Interviewer: The site has a phenylalanine in a loop, close to a tyrosine and some acidic side chains. What protein is this?

Designer: A bacterial DUF1684 domain-containing protein, paired here with an 84-residue helical minibinder. Every structure and outcome we discuss is a model's prediction, untested by experiment.

Interviewer: The target sequence is: MNKLIFLFLLLSCVSCNAQKEDFIKEVQQFQYELNVHYSDKEESPLTTEDLERFKSLDFFDANPKFKVIADFKETPNTPVFEMATTTDRKPLYRKYGVVTFELNGKKLQLSVYQNQQFMSSVEYGNSLFLPYTDLTNSVSSYGGGRYIDVEIPPVGATSIEIDFNKSYNPYCAYNVKYSCPIVPSENNLEVKIEAGVKRFKEH

The starting binder is: MDEEEESFRSEFYQRMMRKLRRLLRRYRDMDDRELLEAIAEFLYFNFPPRVARYLIRAIRELMRSGATNSLAKAAFLALQEFFR

The predicted pose of the binder on its target:
């Protein structure tokens, strides 16, 4: 009996370590792919000067606290609206749903949006846009907020995974010539999300 | 997809194709490196980052594989396929 309990505890520890290792590898793969993108001469959004000096993006340490399973509630029949950007461009979105989760005992809420111009795309029609601001903006992260891409959950799903460790900056953080969605005021979080990409230079 | 949603997609596609055509006329005398840079900027301005990155990579693959030797044609084909 004691040997079976010890073996069970040992197997539980091995499973815990495997899950932690998988999380780290997943975040590192995301960060690696971003760095490949930003260092690529032909696809980088950096200015020529910044690209010449680019080594890597700066990230918070990967922290499993900021990978959450959020309650998901679909908001069908919401109207199509023009999402504001840093320019006069107004892409068409619809509020797809609301996600609710906890961090440090505080209940938080974000809206997720569906682009109405790519819905039938095989590659991207299943993507939702999650822009957000938090208390790290203009301190350790970009002042305009950060973005996360999430997948539309299966029909009838009541939860969705959100990994703030996989946030990326609007391209406007790197070059003001781009046109970037402005984070809606409903997606302002009154907490510090110390995960994902950090600010670039003083932006 | 209902008729309103198809209209949004079709109008956006037609607008993007007109903008691309104007860009290609403006850059007709540029080398492929300069033209690809201009196409990339156009895509990053008008599309979500993940979509723009996908399209740039699709354009590069069309050229690398020999499906076309024209960067302009590769850009049109990539956009047409994405919106098909």
């Amino acid at each position: 009996m004691n040997k079976l309990i010890f073996l069970f505890l040992l197997l539980s520890c091995v499973s815990c370590n495997a899950q932690k290792e998988d999380f780290i590898k997943e975040v590192q793969q995301f960060q690696y792919e971003l760095n490949v993108h930003y260092s690529d001469k032909e696809e980088s959004p950096l200015t020529t000067e910044d690209l010449e000096r680019f080594k890597s993006l700066d990230f918070f340490d990967a922290n499993p606290k900021f990978k959450v399973i959020a309650d998901f509630k679909e908001t069908p029949n919401t109207p199509v609206f023009e999402m504001a950007t840093t320019t006069d461009r107004k892409p068409l979105y619809r509020k797809y749903g609301v996600v609710t989760f906890e961090l440090n005992g505080k209940k938080l809420q974000l809206s997720v949006y569906q682009n109405q111009q790519f819905m039938s795309s095989v590659e991207y029609g299943n993507s939702l846009f999650l822009p957000y601001t938090d208390l790290t903006n203009s301190v350790s992260s970009y002042g305009g907020g950060r973005y996360i891409d999430v997948e539309i959950p299966p029909v009838g799903a009541t939860s969705i995974e959100i990994d703030f460790n996989k946030s990326y900056n609007p391209y406007c953080a790197y070059n003001v010539k781009y046109s970037c969605p402005i984070v809606p005021s409903e997606n302002n979080l009154e907490v510090k999300i110390e995960a994902g990409v950090k600010r670039f230079k003083e932006h | 997809m209902d008729e309103e949603e198809e209209s949004f997609r079709s109008e956006f596609y037609q607008r993007m194709m007109r903008k691309l055509r104007r860009l290609l006329r403006r850059y007709r005398d540029m080398d492929d490196r300069e033209l690809l840079e201009a196409i990339a900027e156009f895509l990053y301005f008008n599309f979500p980052p993940r979509v723009a990155r996908y399209l740039i990579r699709a354009i590069r693959e069309l050229m690398r594989s020999g499906a076309t030797n024209s960067l302009a044609k590769a850009a049109f084909l990539a956009l047409q396929e994405f919106f098909r």

The first candidate is M1->F/F8->Y/F47->M/R57->Y. What do those binder residues touch?

Designer: M1 meets target S120, F8 lies against V80, L92 and Q116, F47 against F118, and R57 pairs with E43. Predicted affinity falls sharply, with no reliable pose. Losing both an aromatic contact and a salt bridge may explain it.

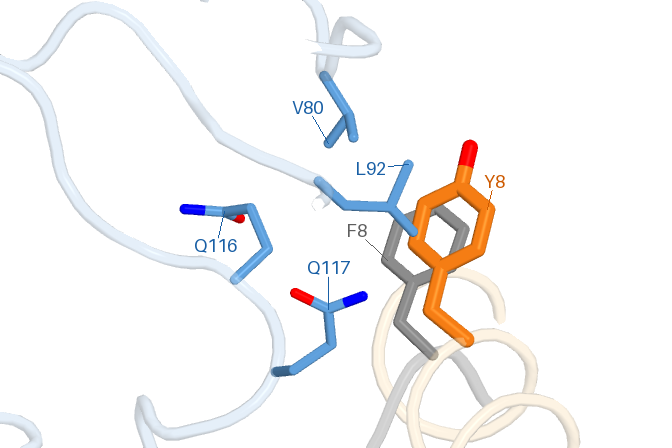
F8->Y near target V80, L92, Q116 and Q117, with the old side chain gray, the new one orange and the target blue. Here and below, any dashes link polar atoms that lie close in one sampled model; only those that persist from model to model count as bonds in the text.

Interviewer: What about E5->A/E41->V/P48->R/R50->Y?

Designer: E5 touches target M119, E41 pairs with K177, P48 rests on F118, and R50 reaches Y124 and S127. This is a much poorer predicted binder that never settles into place. Valine cannot pair with lysine, and losing proline may loosen the binder's loop.

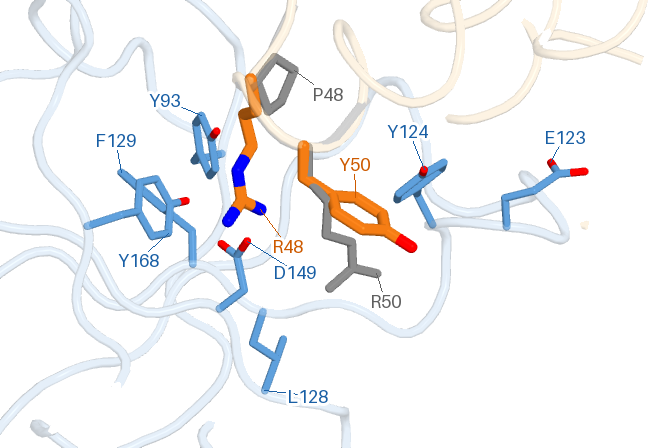
R50->Y and P48->R, overlaid on the earlier pose, near target E123, Y124 and D149.

Interviewer: And F45->Y/N46->Y, in helix 2?

Designer: F45 sits among target T87, R89, Y178 and S179, its backbone hydrogen-bonded to R89, which N46 only grazes. Predicted affinity rises greatly, making this the incumbent. Y45 keeps those contacts and adds a hydrogen bond to T87, while Y46 lies against R89. Aromatic rings suit arginine's flat, charged end, so either mutation could contribute.

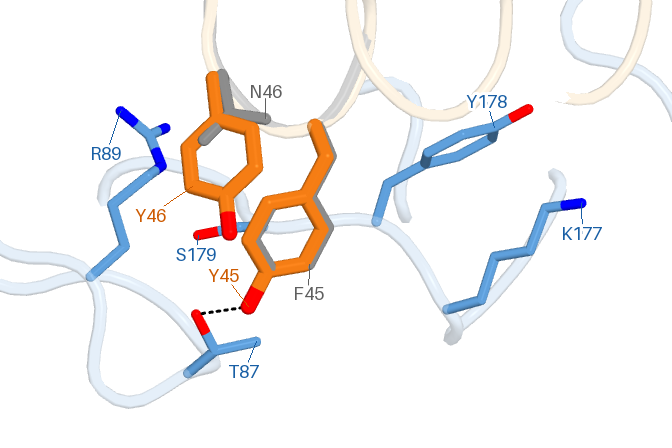
F45->Y and N46->Y beside target T87, R89, Y178 and S179.

Interviewer: How does E41->A/Y45->I/R53->F/F82->K compare?

Designer: E41 pairs with target K177, Y45 bonds to T87, R53 touches H37, and F82 covers F118 and S121. Predicted affinity falls far below the incumbent's, and the placement is uncertain. Removing two rings and a salt bridge is probably too much.

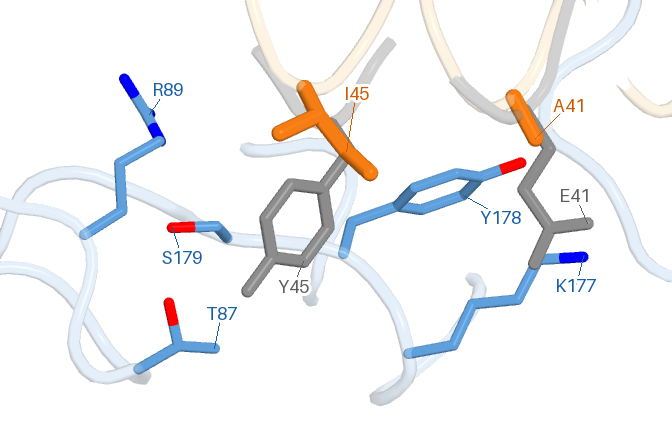
Y45->I and E41->A, overlaid on the earlier pose, near target T87, R89 and K177.

Interviewer: Take L36->I/Y54->H/R57->L/R60->H.

Designer: L36 touches target E42 and Y54 touches E123. On helix 3, R57 pairs with E43, and R60 with D40, E42 and E43. The candidate is a far poorer predicted binder, without a dependable pose. Leucine and mostly neutral histidine likely leave that acidic loop short of positive partners.

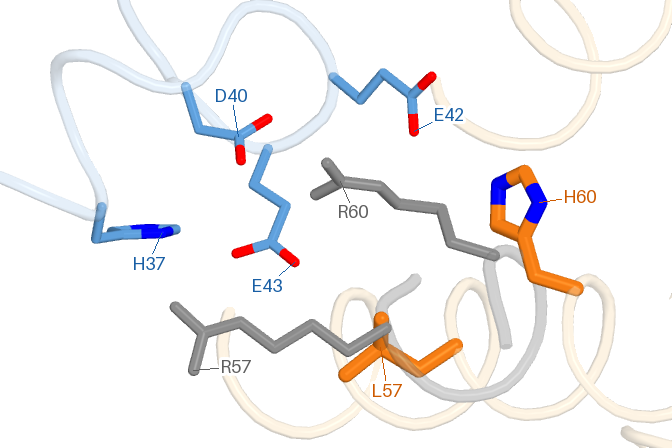
R60->H and R57->L facing target D40, E42 and E43.

Interviewer: What happens with F8->R/R50->P?

Designer: F8 contacts target V80 and L92, while R50 leans on Y124 and hydrogen-bonds to S127 and the E123 backbone. Predicted affinity holds about level, so the incumbent stays. R8 retains L92, and P50 retains Y124 without the hydrogen bonds. Those bonds seem dispensable, and proline may fit because helix 3 is only beginning there.

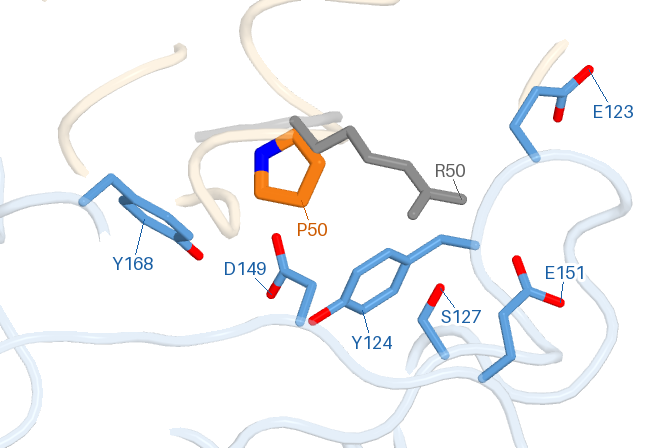
R50->P near target E123, Y124 and S127.

Interviewer: And Y45->S/R53->P?

Designer: Y45 fills the space by target T87, R89 and Y178, and R53 meets H37. Predicted affinity falls steeply, leaving no trustworthy pose. Serine is probably too small for that space, and a proline further into helix 3 could distort it.

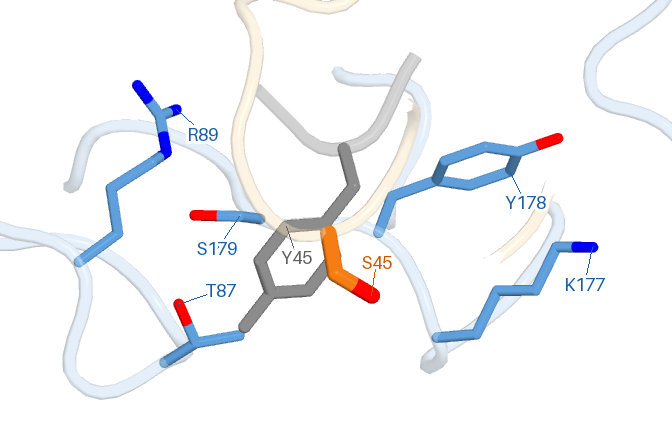
Y45->S beside target T87, R89, Y178 and S179.

Interviewer: Consider R9->S/Y46->N/Y54->H/R60->K.

Designer: R9 skims target Q117 and S120, Y46 lies on R89, Y54 on E123, and R60 spans the acidic loop. It is a poorer predicted binder. S9 gains hydrogen bonds to S120 and the Q117 backbone, and H54 bonds to Y124. But N46 hardly reaches R89, and K60 keeps D40 and E42 while losing E43. Those losses apparently outweigh the new bonds.

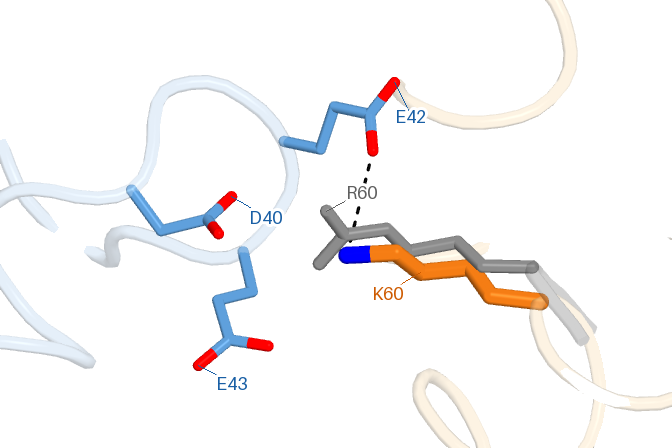
R60->K facing target D40, E42 and E43.

Interviewer: What does F47->K/F82->M do?

Designer: Both phenylalanines press on target F118, with F82 also touching S121. Predicted affinity falls a long way, and no clear pose emerges. Taking both rings from F118 and putting a charge beside it plausibly disrupts a hydrophobic cluster.

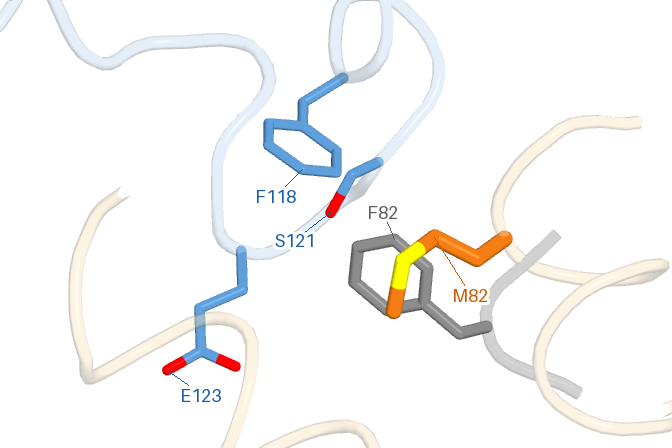
F82->M near target F118, S121 and E123.

Interviewer: And F47->W/Y54->F?

Designer: F47, in the loop after helix 2, meets target F118, and Y54 meets E123. This too is a much poorer predicted binder, with its position unresolved. Tryptophan may be too bulky, or the tyrosine hydroxyl may matter; the contacts don't say.

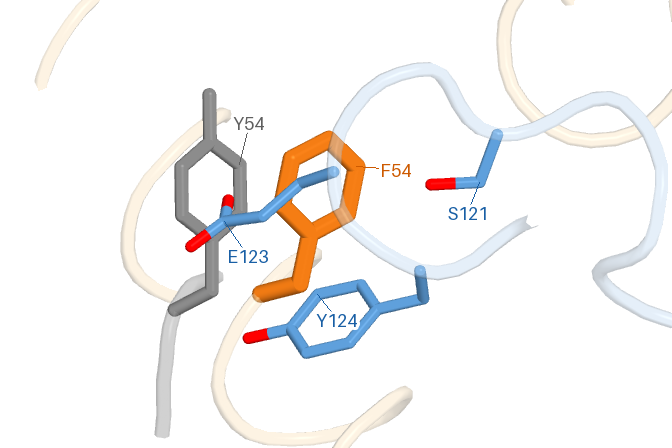
Y54->F near target S121, E123 and Y124.

Interviewer: How about Y44->F/F83->Y?

Designer: Y44 contacts target H37, E43, P45, Y171 and Y178, and hydrogen-bonds to the E43 backbone. F83 rests on F118. Predicted affinity is essentially unchanged, and the incumbent remains. F44 loses the bond but keeps E43, Y171 and Y178, while Y83 only brushes Q117 and F118. The ring at 44 seems more important than its hydroxyl, though a new bond from binder R53 to target H37 may compensate.

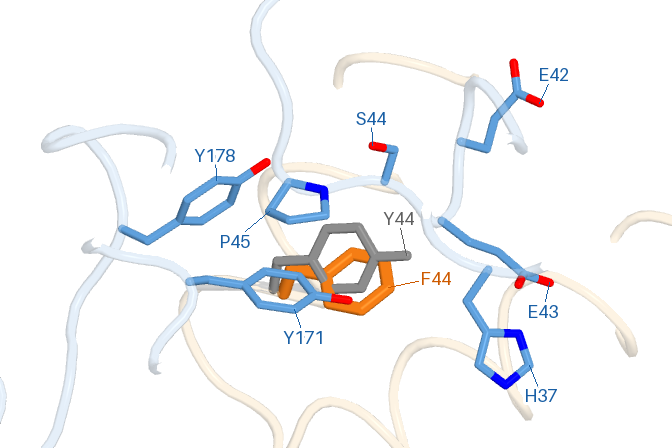
Y44->F among target H37, E43, Y171 and Y178.

Interviewer: What of F8->L/R50->Y?

Designer: F8 sits on target V80 and L92, and R50 reaches E123, Y124 and S127. Predicted affinity falls. L8 keeps both partners, whereas Y50 turns to S127 and D149, bonding to the S127 backbone. Binder P48 and V51 lose target Y124, and binder Y54 shifts onto it from E123. Since proline is tolerated at 50, the trouble may be a bulky ring disturbing its neighbors.

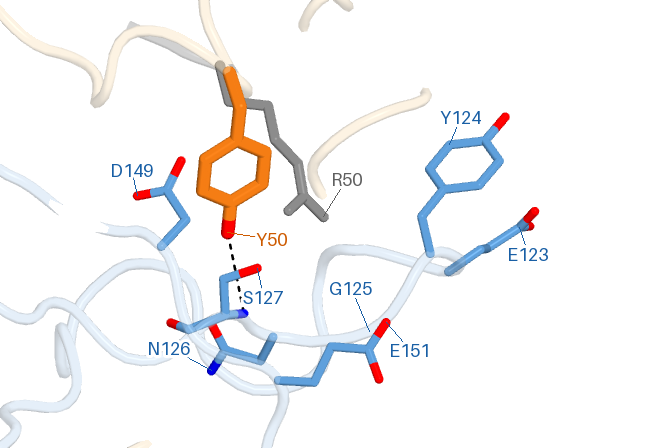
R50->Y near target Y124, S127 and D149.

Interviewer: Now P48->I/R50->W/Y54->K/R57->H.

Designer: P48 touches target F118 and Y124, R50 touches Y124 and S127, Y54 meets E123, and R57 pairs with E43. The result is a far poorer predicted binder that cannot be placed reliably. Crowding near Y124 and a lost salt bridge are both possible causes.

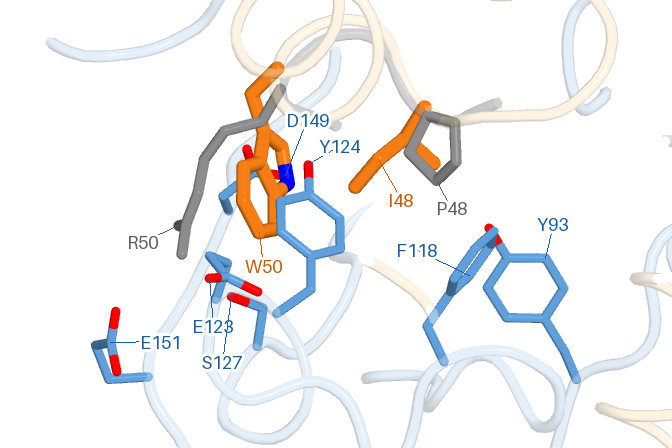
R50->W and P48->I, overlaid on the earlier pose, near target F118, Y124 and S127.

Interviewer: And E5->D/R9->A/R53->L/F82->M?

Designer: E5 touches target M119, R9 grazes Q117 and S120, R53 meets H37, and F82 lies on F118 and S121. Predicted affinity rises, and this becomes the incumbent. D5 keeps M119, A9 has little contact, L53 rests on H37 and E43, and M82 moves to E123. Binder V51 now reaches target F118. Snugger packing may help, but no mutation can be credited alone. M82 being acceptable here also casts suspicion on K47 in their earlier pairing.

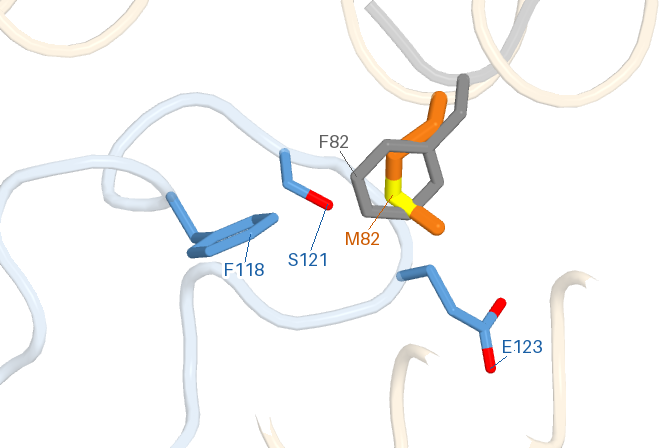
F82->M near target F118, S121 and E123.

Interviewer: What about F12->Q/R50->L/R60->Q/F83->Y?

Designer: F12 contacts target Q117 and F118, R50 contacts Y124 and S127, R60 pairs with the acidic loop, and F83 touches F118. Predicted affinity falls heavily, with no convincing pose. Y83 is tolerated in another candidate, so the lost ring at 12 and the lost charge at 60 are likelier suspects.

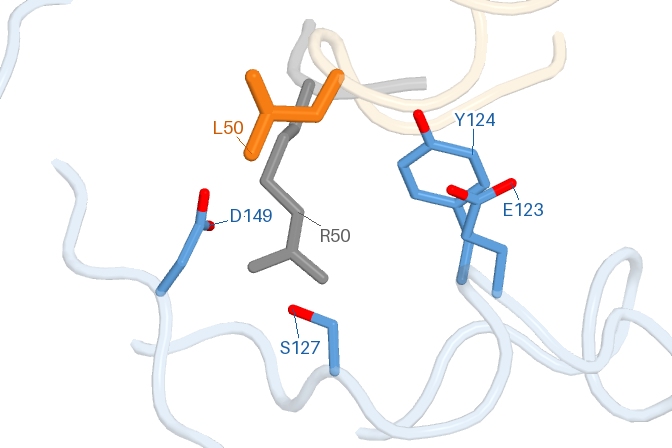
R50->L near target E123, Y124, S127 and D149.

Interviewer: Which design comes out best overall?

Designer: The one carrying E5->D/R9->A/F45->Y/N46->Y/R53->L/F82->M, a far better predicted binder than the start, with a confidently modelled interface. Its sequence is: MDEEDESFASEFYQRMMRKLRRLLRRYRDMDDRELLEAIAEFLYYYFPPRVALYLIRAIRELMRSGATNSLAKAAFLALQEMFR

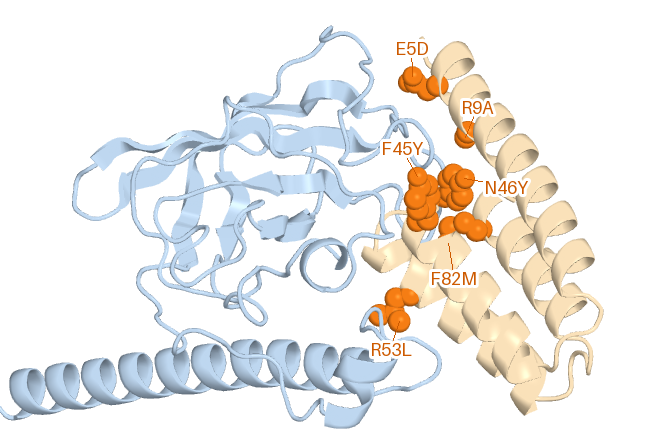
The final complex, with the target pale blue, the binder pale orange and the mutated side chains as orange spheres.

Interviewer: So what does this target want from a binder?

Designer: The predictions favor tyrosines at binder 45 and 46 against target T87 and R89, and an aromatic ring at 44 against Y171 and Y178. Target F118 favors hydrophobic company from binder F12, F47, P48, V51 and F83. Charges should be complementary, with binder R57 and R60 facing the loop of target D40, E42 and E43, and binder E41 facing target K177. Leucine at 53 and methionine at 82 fit, and positions 8 and 50 allow some variation.

The predictions disfavor large rings at 50, non-aromatic residues at 45, replacing F47 or P48, and neutralizing the salt bridges. Each of those warnings comes from combined mutations, so it is a pattern rather than an isolated effect.